# Exploring a minibinder's interface with a Nitrospira thioredoxin-like protein

The target is a thioredoxin-like fold domain-containing protein from Nitrospira, and the sequence shown may be just one domain of it.

Target sequence: MQREARSALAKYDLLVLPDDHVVGPAAAPMTLIAYCDFECPYCREAQPLLHRLRERHSTRLRFVYRHFPLVRKHPHAQLAAEASVAAGLQDRFWPMHDVLFQNQDHLELDDLYLYAAMAGLDVPHFKGDLHAGVGVLKVRRDVLSGHRCGVQGTPTFFVNNVLVSNSDELEQAVSRQAKKG

Starting binder, 65 residues: MEELDEDERLFLELYAEQSDDVDDIIRIVKHFKNPKAALALIIKKLREKGYSDQEIADAVKRHLR

In silico complex, binder last:
């Protein structure tokens, strides 16, 4: 268990911020935060479950995607995360998010340009944004927030601030929080 | 005088510890509030990981001017 002393600010790290990638009702009684890596196979495998939970609880669940690229294992994860943030500047984060996970084995720079086109982005503008590193600071903040909250791998979930360290337990954790309503 | 704030220092230490991509580590440096201090820390970490001074210098030239 990580030391609780360094987590004095951890509860603030789980607050949803204006520039978080969010879908679902702003006033939802449940907030599901996922710390994920676009090159992580377990994160890809979790996507069907996450989509199902968002549909089942569409009026009660707010879903937040947070970046946690595992740069030691996944050589393209950092840039893919930055690309998704750049897509978000054109209001296309979620289409880009889906395309990235659907094509997880092909995340080279030229692939990212193709996915930007598929996600409906202005590609020349996206290329400039990606080159300028516009996503670096958002990804950095997400990584630090995850680290402070004890995230050590992906996917890691928080359902109303309760840690769920793998997707196998996620559906049950969401069901428990839905009953507290 | 010019020091990294605690968040920037922590992120650089975590990133440099985990990444094997010297070019990417150096690229990240330019987005920090104090790039000079960040570069000094990254160079120290890359040396600790066994990268040669030439490898580090080459990466810096590709990403910073």
């Amino acid at each position: 268990m990580q030391r609780e002393a360094r987590s004095a600010l951890a509860k603030y790290d789980l607050l949803v911020l204006p520039d978080d990638h969010v879908v679902g009702p702003a006033a939802a009684p449940m907030t599901l935060i996922a710390y994920c890596d676009f090159e992580c196979p377990y994160c890809r495998e979790a996507q069907p479950l996450l989509h199902r939970l968002r549909e089942r609880h569409s009026t009660r669940l707010r879903f937040v995607y947070r970046h946690f690229p595992l740069v030691r294992k996944h050589p393209h994860a950092q840039l893919a995360a930055e690309a998704s943030v750049a897509a978000g500047l054109q209001d296309r984060f979620w289409p880009m998010h889906d395309v990235l996970f659907q094509n997880q084995d092909h995340l080279e720079l030229d692939d990212l340009y193709l996915y930007a086109a598929m996600a409906g982005l202005d590609v020349p503008h996206f290329k400039g944004d990606l080159h300028a590193g516009v996503g670096v600071l958002k990804v950095r903040r997400d990584v630090l927030s995850g680290h402070r909250c004890g995230v050590q791998g992906t996917p890691t979930f928080f359902v109303n601030n309760v840690l769920v360290s793998n997707s196998d337990e996620l559906e049950q954790a969401v069901s428990r929080q839905a009953k507290k309503g | 005088m010019e020091e990294l704030d605690e968040d920037e220092r922590l992120f650089l230490e975590l990133y440099a510890e985990q990444s094997d991509d010297v070019d990417d580590i150096i690229r990240i440096v330019k987005h920090f509030k104090n790039p000079k201090a960040a570069l000094a820390l990254i160079i120290k970490k890359l040396r600790e990981k066994g990268y040669s001074d030439q490898e580090i210098a080459d990466a810096v030239k590709r990403h910073l001017r």

The site is largely helical. One stretch of the target presents hydrophobic V136 and L144 alongside R140, H147 and R148, while V71, R72, Q78 and E82 form a neighbouring patch. The binder meets this surface with its first two helices and the loop after the second.

All structures and outcomes here are computed predictions, and none comes from an experiment. Each mutant carries a replacement in the binder and is compared with the incumbent, the best design so far.

## 1. E8Q

E8Q versus the incumbent: predicted to bind more weakly. In the starting design, E8 on the binder's first helix forms a salt bridge with target R140. Glutamine is similar in size but uncharged, so losing that attraction is a plausible cause. The mutant cannot be placed reliably on the target, leaving its contacts unknown.

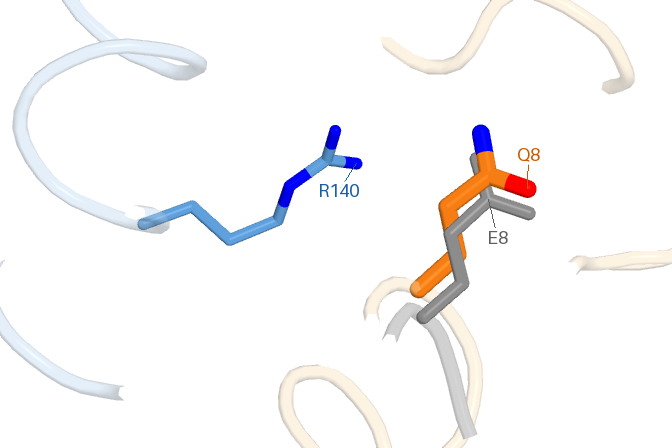
E8Q beside target R140, with the old side chain in gray, the new one in orange and target residues in blue. Throughout, dashed lines are the polar contacts of just the one model drawn; only those that persist from model to model count as bonds in the text.

## 2. D7Y

For this binder, D7Y is predicted to hinder binding greatly. D7, also on the first helix, rests against target L144 and pairs with the charge of R148. Tyrosine substitutes a bulky, neutral ring for a small acid, which probably suits this basic patch poorly. No dependable binding arrangement emerges.

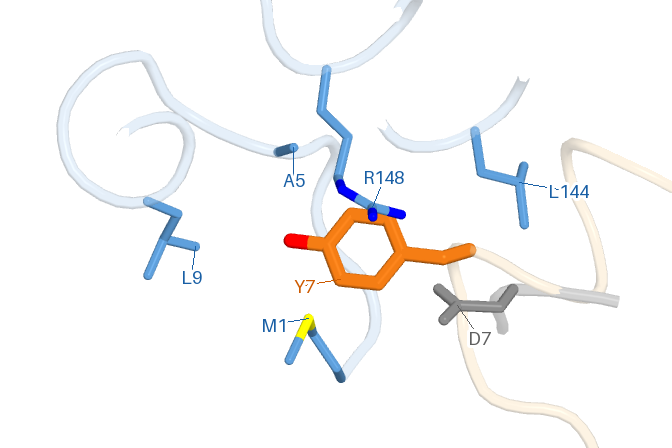
D7Y with target M1, A5, L9, L144 and R148.

## 3. L14Q

By the model's reckoning, the L14Q mutant is a much weaker binder than the incumbent. L14 lies further along the first helix, against target H147. A polar amide may serve less well there than leucine's hydrocarbon surface, although the mutant's placement is too uncertain to confirm this.

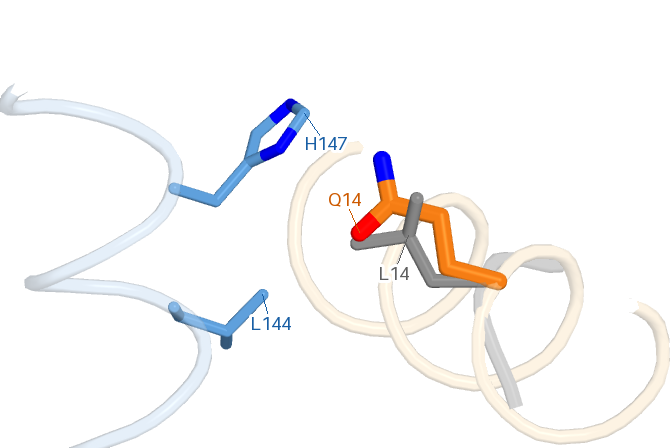
L14Q laid onto the earlier design's pose, with target L144 and H147.

## 4. E8D

E8D versus the incumbent: stronger predicted binding. Aspartate keeps the salt bridge to target R140 with a side chain one carbon shorter. Elsewhere, binder H31 gains contact with target A132, and binder F32 with V136. The shorter acid may let the binder settle more snugly while preserving the charge that glutamine removed. E8D is carried forward.

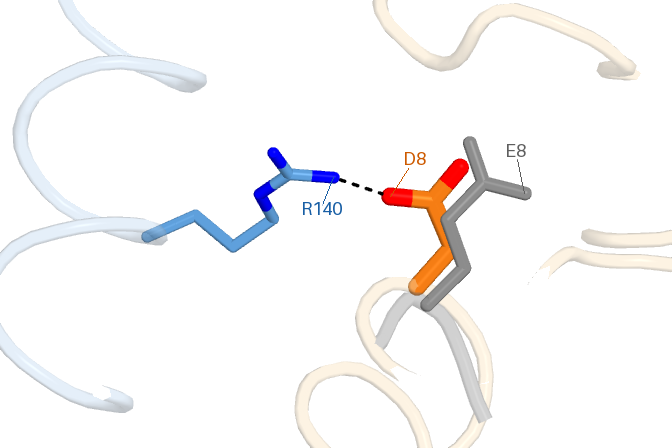
E8D with target R140.

## 5. D7N

For this binder, D7N hinders predicted binding. Asparagine still touches target L144, but the salt bridge to R148 becomes a hydrogen bond. Since the two side chains are nearly the same shape, the comparison suggests that the negative charge itself matters here.

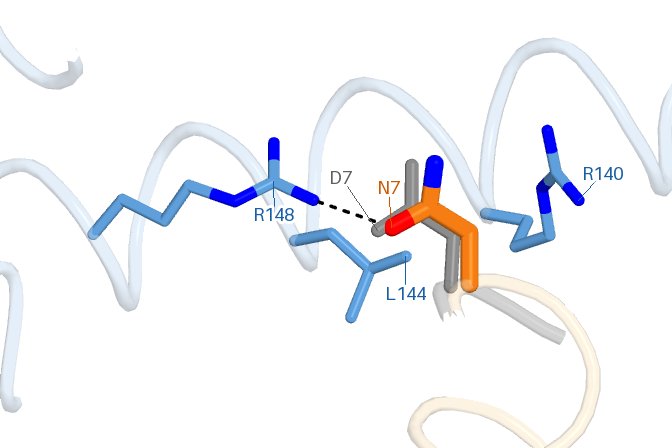
D7N with target R140, L144 and R148.

## 6. H31P

By the model's reckoning, the H31P mutant binds far more strongly than the incumbent. H31, in the loop after the binder's second helix, touches target A132, G133 and V136 and hydrogen-bonds to the A132 backbone. Proline gives up A132, keeps G133 and V136, and reaches L137. Binder K30 gains a hydrogen bond to the backbone of target H131, while binder L14 loses contact with H147.

Proline's compact, nonpolar ring probably fits this patch well, and its restricted backbone may steady the loop. H31P joins E8D in the incumbent.

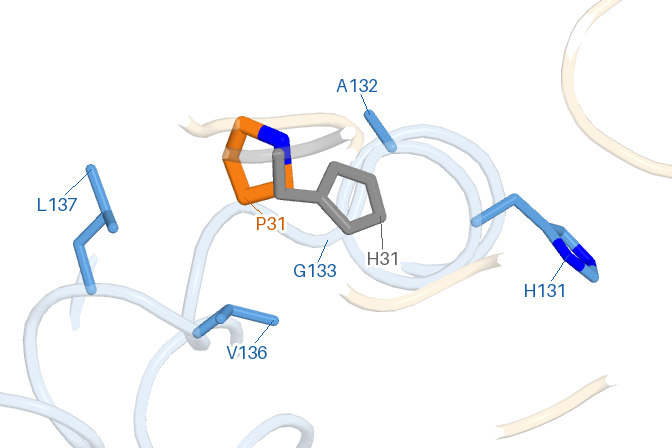
H31P with target H131, A132, G133, V136 and L137.

## 7. D20N

D20N versus the incumbent: equivalent in predicted binding. Position 20 sits in the loop between the binder's first two helices, and neither aspartate nor asparagine makes lasting contact with the target. This charge appears to matter little, and the incumbent stays.

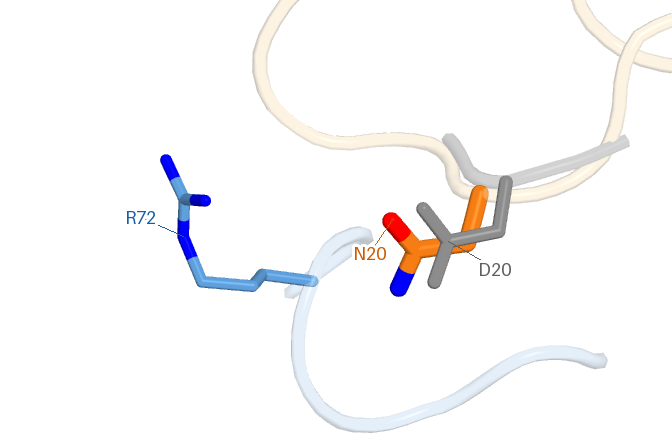
D20N with target R72.

## 8. P31T

For this binder, P31T is expected to hinder binding severely. Threonine retains proline's contacts with target G133 and V136 but misses L137. Binder F32 also loses L137, and binder I28 loses target Q78. Like histidine, threonine is more polar than proline and leaves the backbone freer, supporting the idea that the ring helps seat this whole segment.

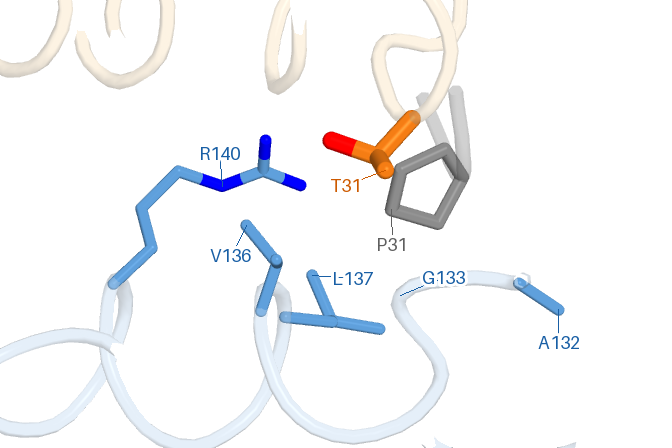
P31T with target A132, G133, V136, L137 and R140.

## 9. F11V

By the model's reckoning, the F11V mutant binds far more weakly than the incumbent. F11, on the first helix, lies against target R140 and L144. An aromatic ring can cover both a leucine and the long side chain of an arginine. Valine is hydrophobic but probably too small for the job, and the model finds no convincing fit for this mutant.

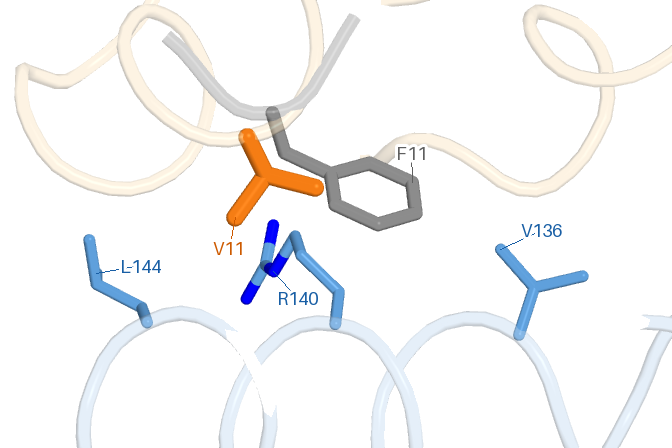
F11V with target V136, R140 and L144.

## 10. D24L

D24L versus the incumbent: about equal in predicted strength. D24, on the second helix, has no persistent target contact, whereas leucine reaches target Q78. Binder Y15 gains a hydrogen bond to Q78, and binder S19 meets target V71. However, binder L10, Q18 and I28 lose their contacts with target L144, V71 and Q78, respectively. The gains and losses seem to cancel, and D24 stays.

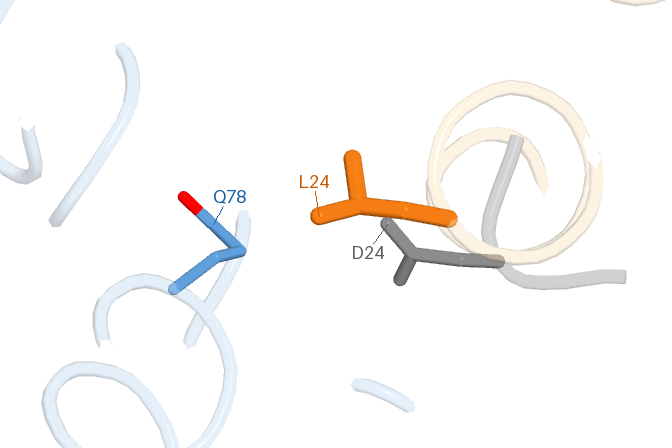
D24L with target Q78.

## 11. F11N

For this binder, F11N is predicted to hinder binding sharply. Asparagine is small and polar, a poor substitute for the broad surface that phenylalanine lays against target R140 and L144. As with valine, the complex is uncertain, and loss of the ring is the likely cause.

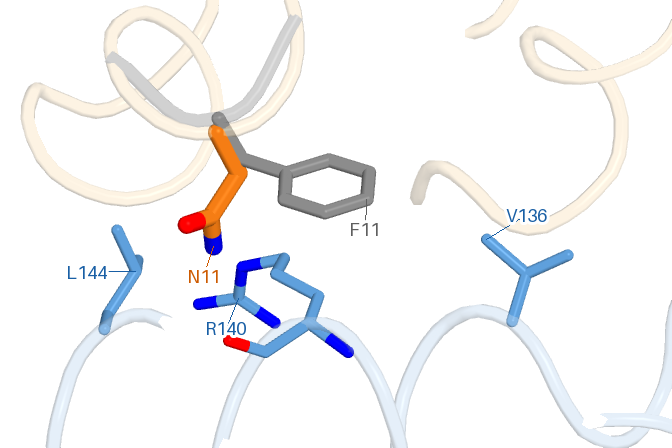
F11N laid onto the earlier design's pose, with target V136, R140 and L144.

## 12. D8Y

By the model's reckoning, the D8Y mutant is a far weaker binder than the incumbent. Tyrosine leans against target R140 but cannot form aspartate's salt bridge, and binder P31 loses contact with target L137. Both neutral replacements at position 8 fare poorly, suggesting that R140 needs an opposite charge from this position.

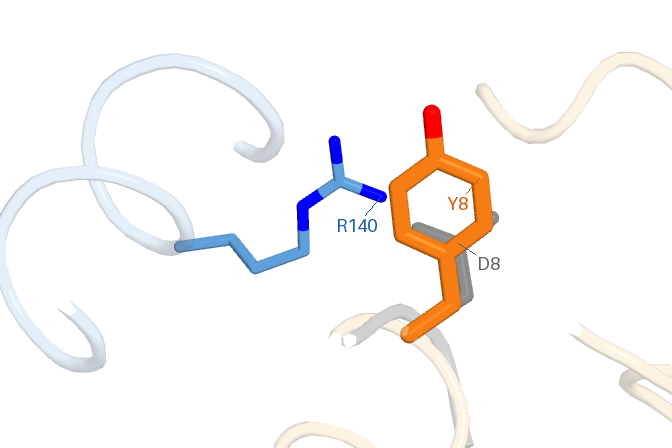
D8Y with target R140.

## 13. D7E

D7E versus the incumbent: equivalent, as modelled. Glutamate preserves the contact with target L144 and the salt bridge to R148, and its longer side chain also pairs with R140. The added bridge brings no clear benefit, perhaps because binder D8 already engages that arginine. Either acid appears to serve, and D7 is retained.

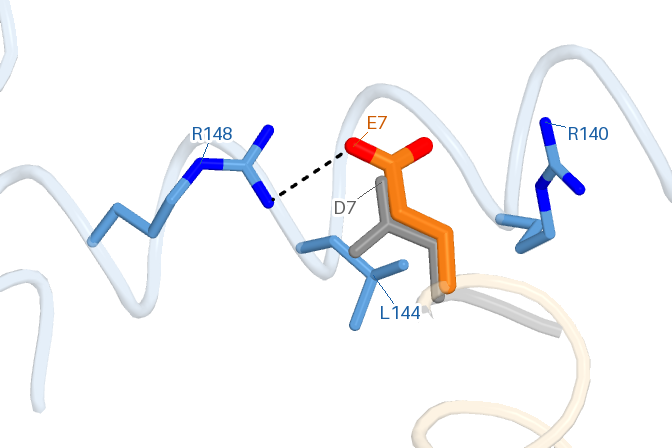
D7E with target R140, L144 and R148.

## 14. H63N

For this binder, H63N helps predicted binding. Position 63 is on the binder's fourth helix, where neither side chain makes sustained contact with the target. Elsewhere, binder L14 regains target H147 and binder K30 now touches A132. The effect is presumably indirect, and the contacts do not explain how it arises. H63N joins E8D/H31P in the incumbent.

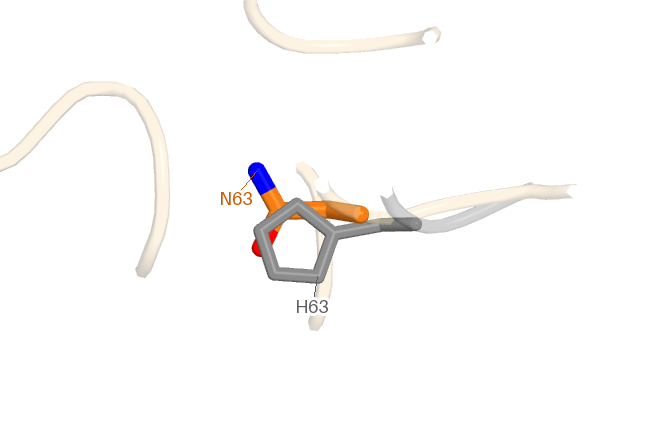
H63N, with no target residue close enough to be drawn.

## 15. D20N

By the model's reckoning, D20N in this updated background binds about as well as the incumbent. The loop aspartate still has no stable partner, and asparagine only grazes target R72. The position again looks peripheral, and D20 is kept.

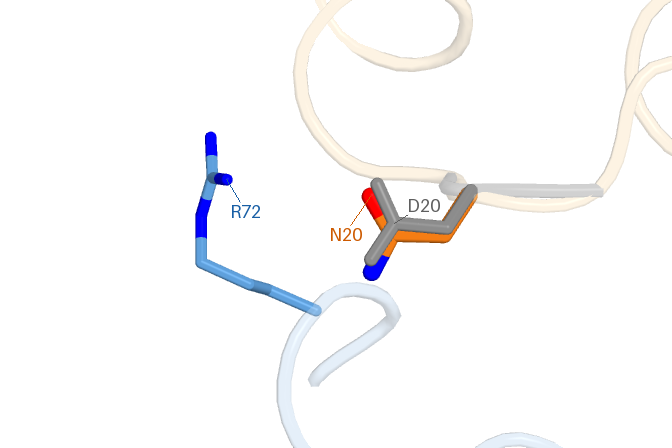
D20N in the updated background, with target R72.

## 16. F11K

F11K versus the incumbent: much weaker predicted binding. Lysine has length but lacks the flat ring that covers target R140 and L144. It also brings a positive charge to an arginine-rich surface, which may add repulsion. Where this mutant would sit remains unresolved.

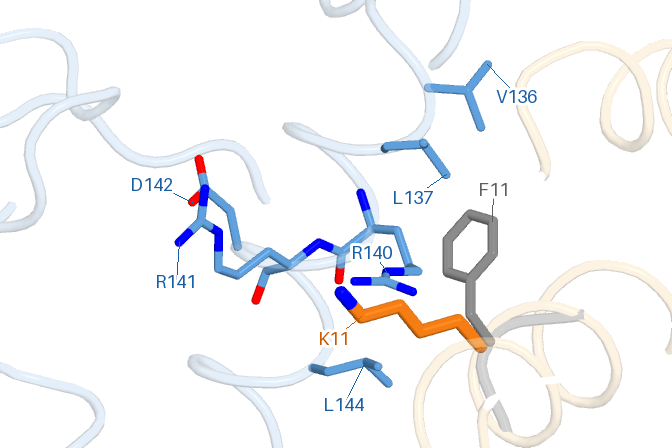
F11K laid onto the earlier design's pose, with target V136, L137, R140, R141, D142 and L144.

## 17. F11D

For this binder, F11D is computed to hinder binding greatly. An acid might seem a natural partner for target R140, but aspartate offers little surface to L144, and no reliable complex is obtained. With small nonpolar, polar, positive and negative side chains all falling far short, the likeliest requirement at position 11 is a large hydrophobic group.

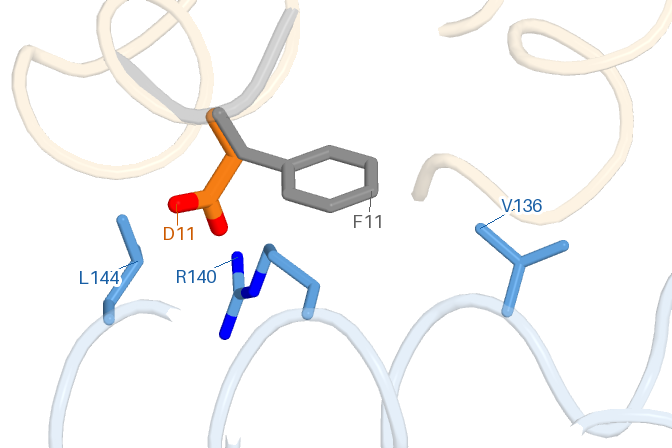
F11D laid onto the earlier design's pose, with target V136, R140 and L144.

## 18. R27H

By the model's reckoning, the R27H mutant binds much more weakly than the incumbent. R27, on the second helix, forms a salt bridge with target E82. Histidine still touches E82 and hydrogen-bonds to it, but is shorter and usually uncharged. Binder L14 also loses target H147. As with D7N, a hydrogen bond seems an inadequate substitute for a charge pair, so R27 stays.

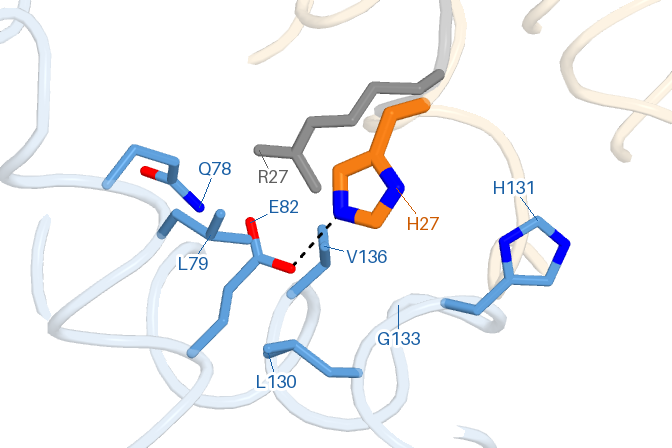
R27H with target Q78, L79, E82, L130, H131, G133 and V136.

## What this target wants from a binder

The best design overall is E8D/H31P/H63N. It has a confidently modelled interface and is predicted to bind far better than the starting design.

Final sequence: MEELDEDDRLFLELYAEQSDDVDDIIRIVKPFKNPKAALALIIKKLREKGYSDQEIADAVKRNLR

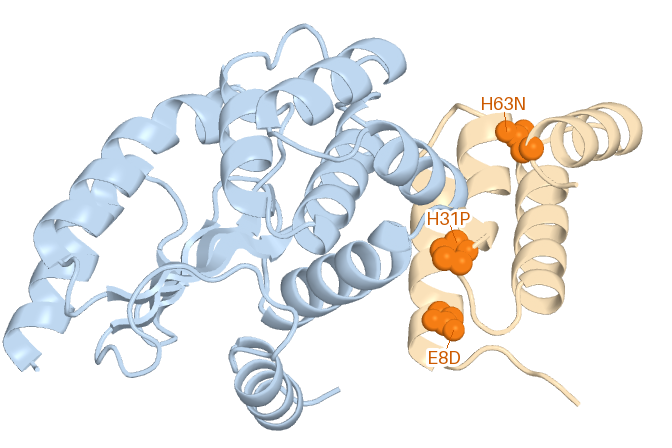
The final complex, with the target in pale blue, the binder in pale orange and side chains that differ from the start as orange spheres.

On the binder's first helix, the predictions favor acids beside a hydrophobic strip. Position 7 takes aspartate or glutamate opposite target R148, and position 8 does best with aspartate opposite R140. Position 11 favors phenylalanine against R140 and L144, though no other aromatic residue is tested, and position 14 favors leucine over glutamine near H147. Binder L10, Y15 and Q18 extend this face across target L144, V71, R72 and Q78, but their individual importance is untested.

On the second helix and the following loop, the predictions favor arginine at 27 to pair with target E82, and proline at 31 against G133, V136 and L137. Binder I28 and F32 add nonpolar contacts around V136, while K30 bonds to the backbone of target H131. Away from the interface, asparagine is preferred to histidine at 63 for reasons that remain unclear.

The changes to avoid, according to these predictions, are neutralizing the charges at 7, 8 or 27, putting smaller or polar side chains at 11, making 14 polar, and giving up the proline at 31. The replacements tried at 20 and 24 make little difference, a reminder that an added contact need not improve a design.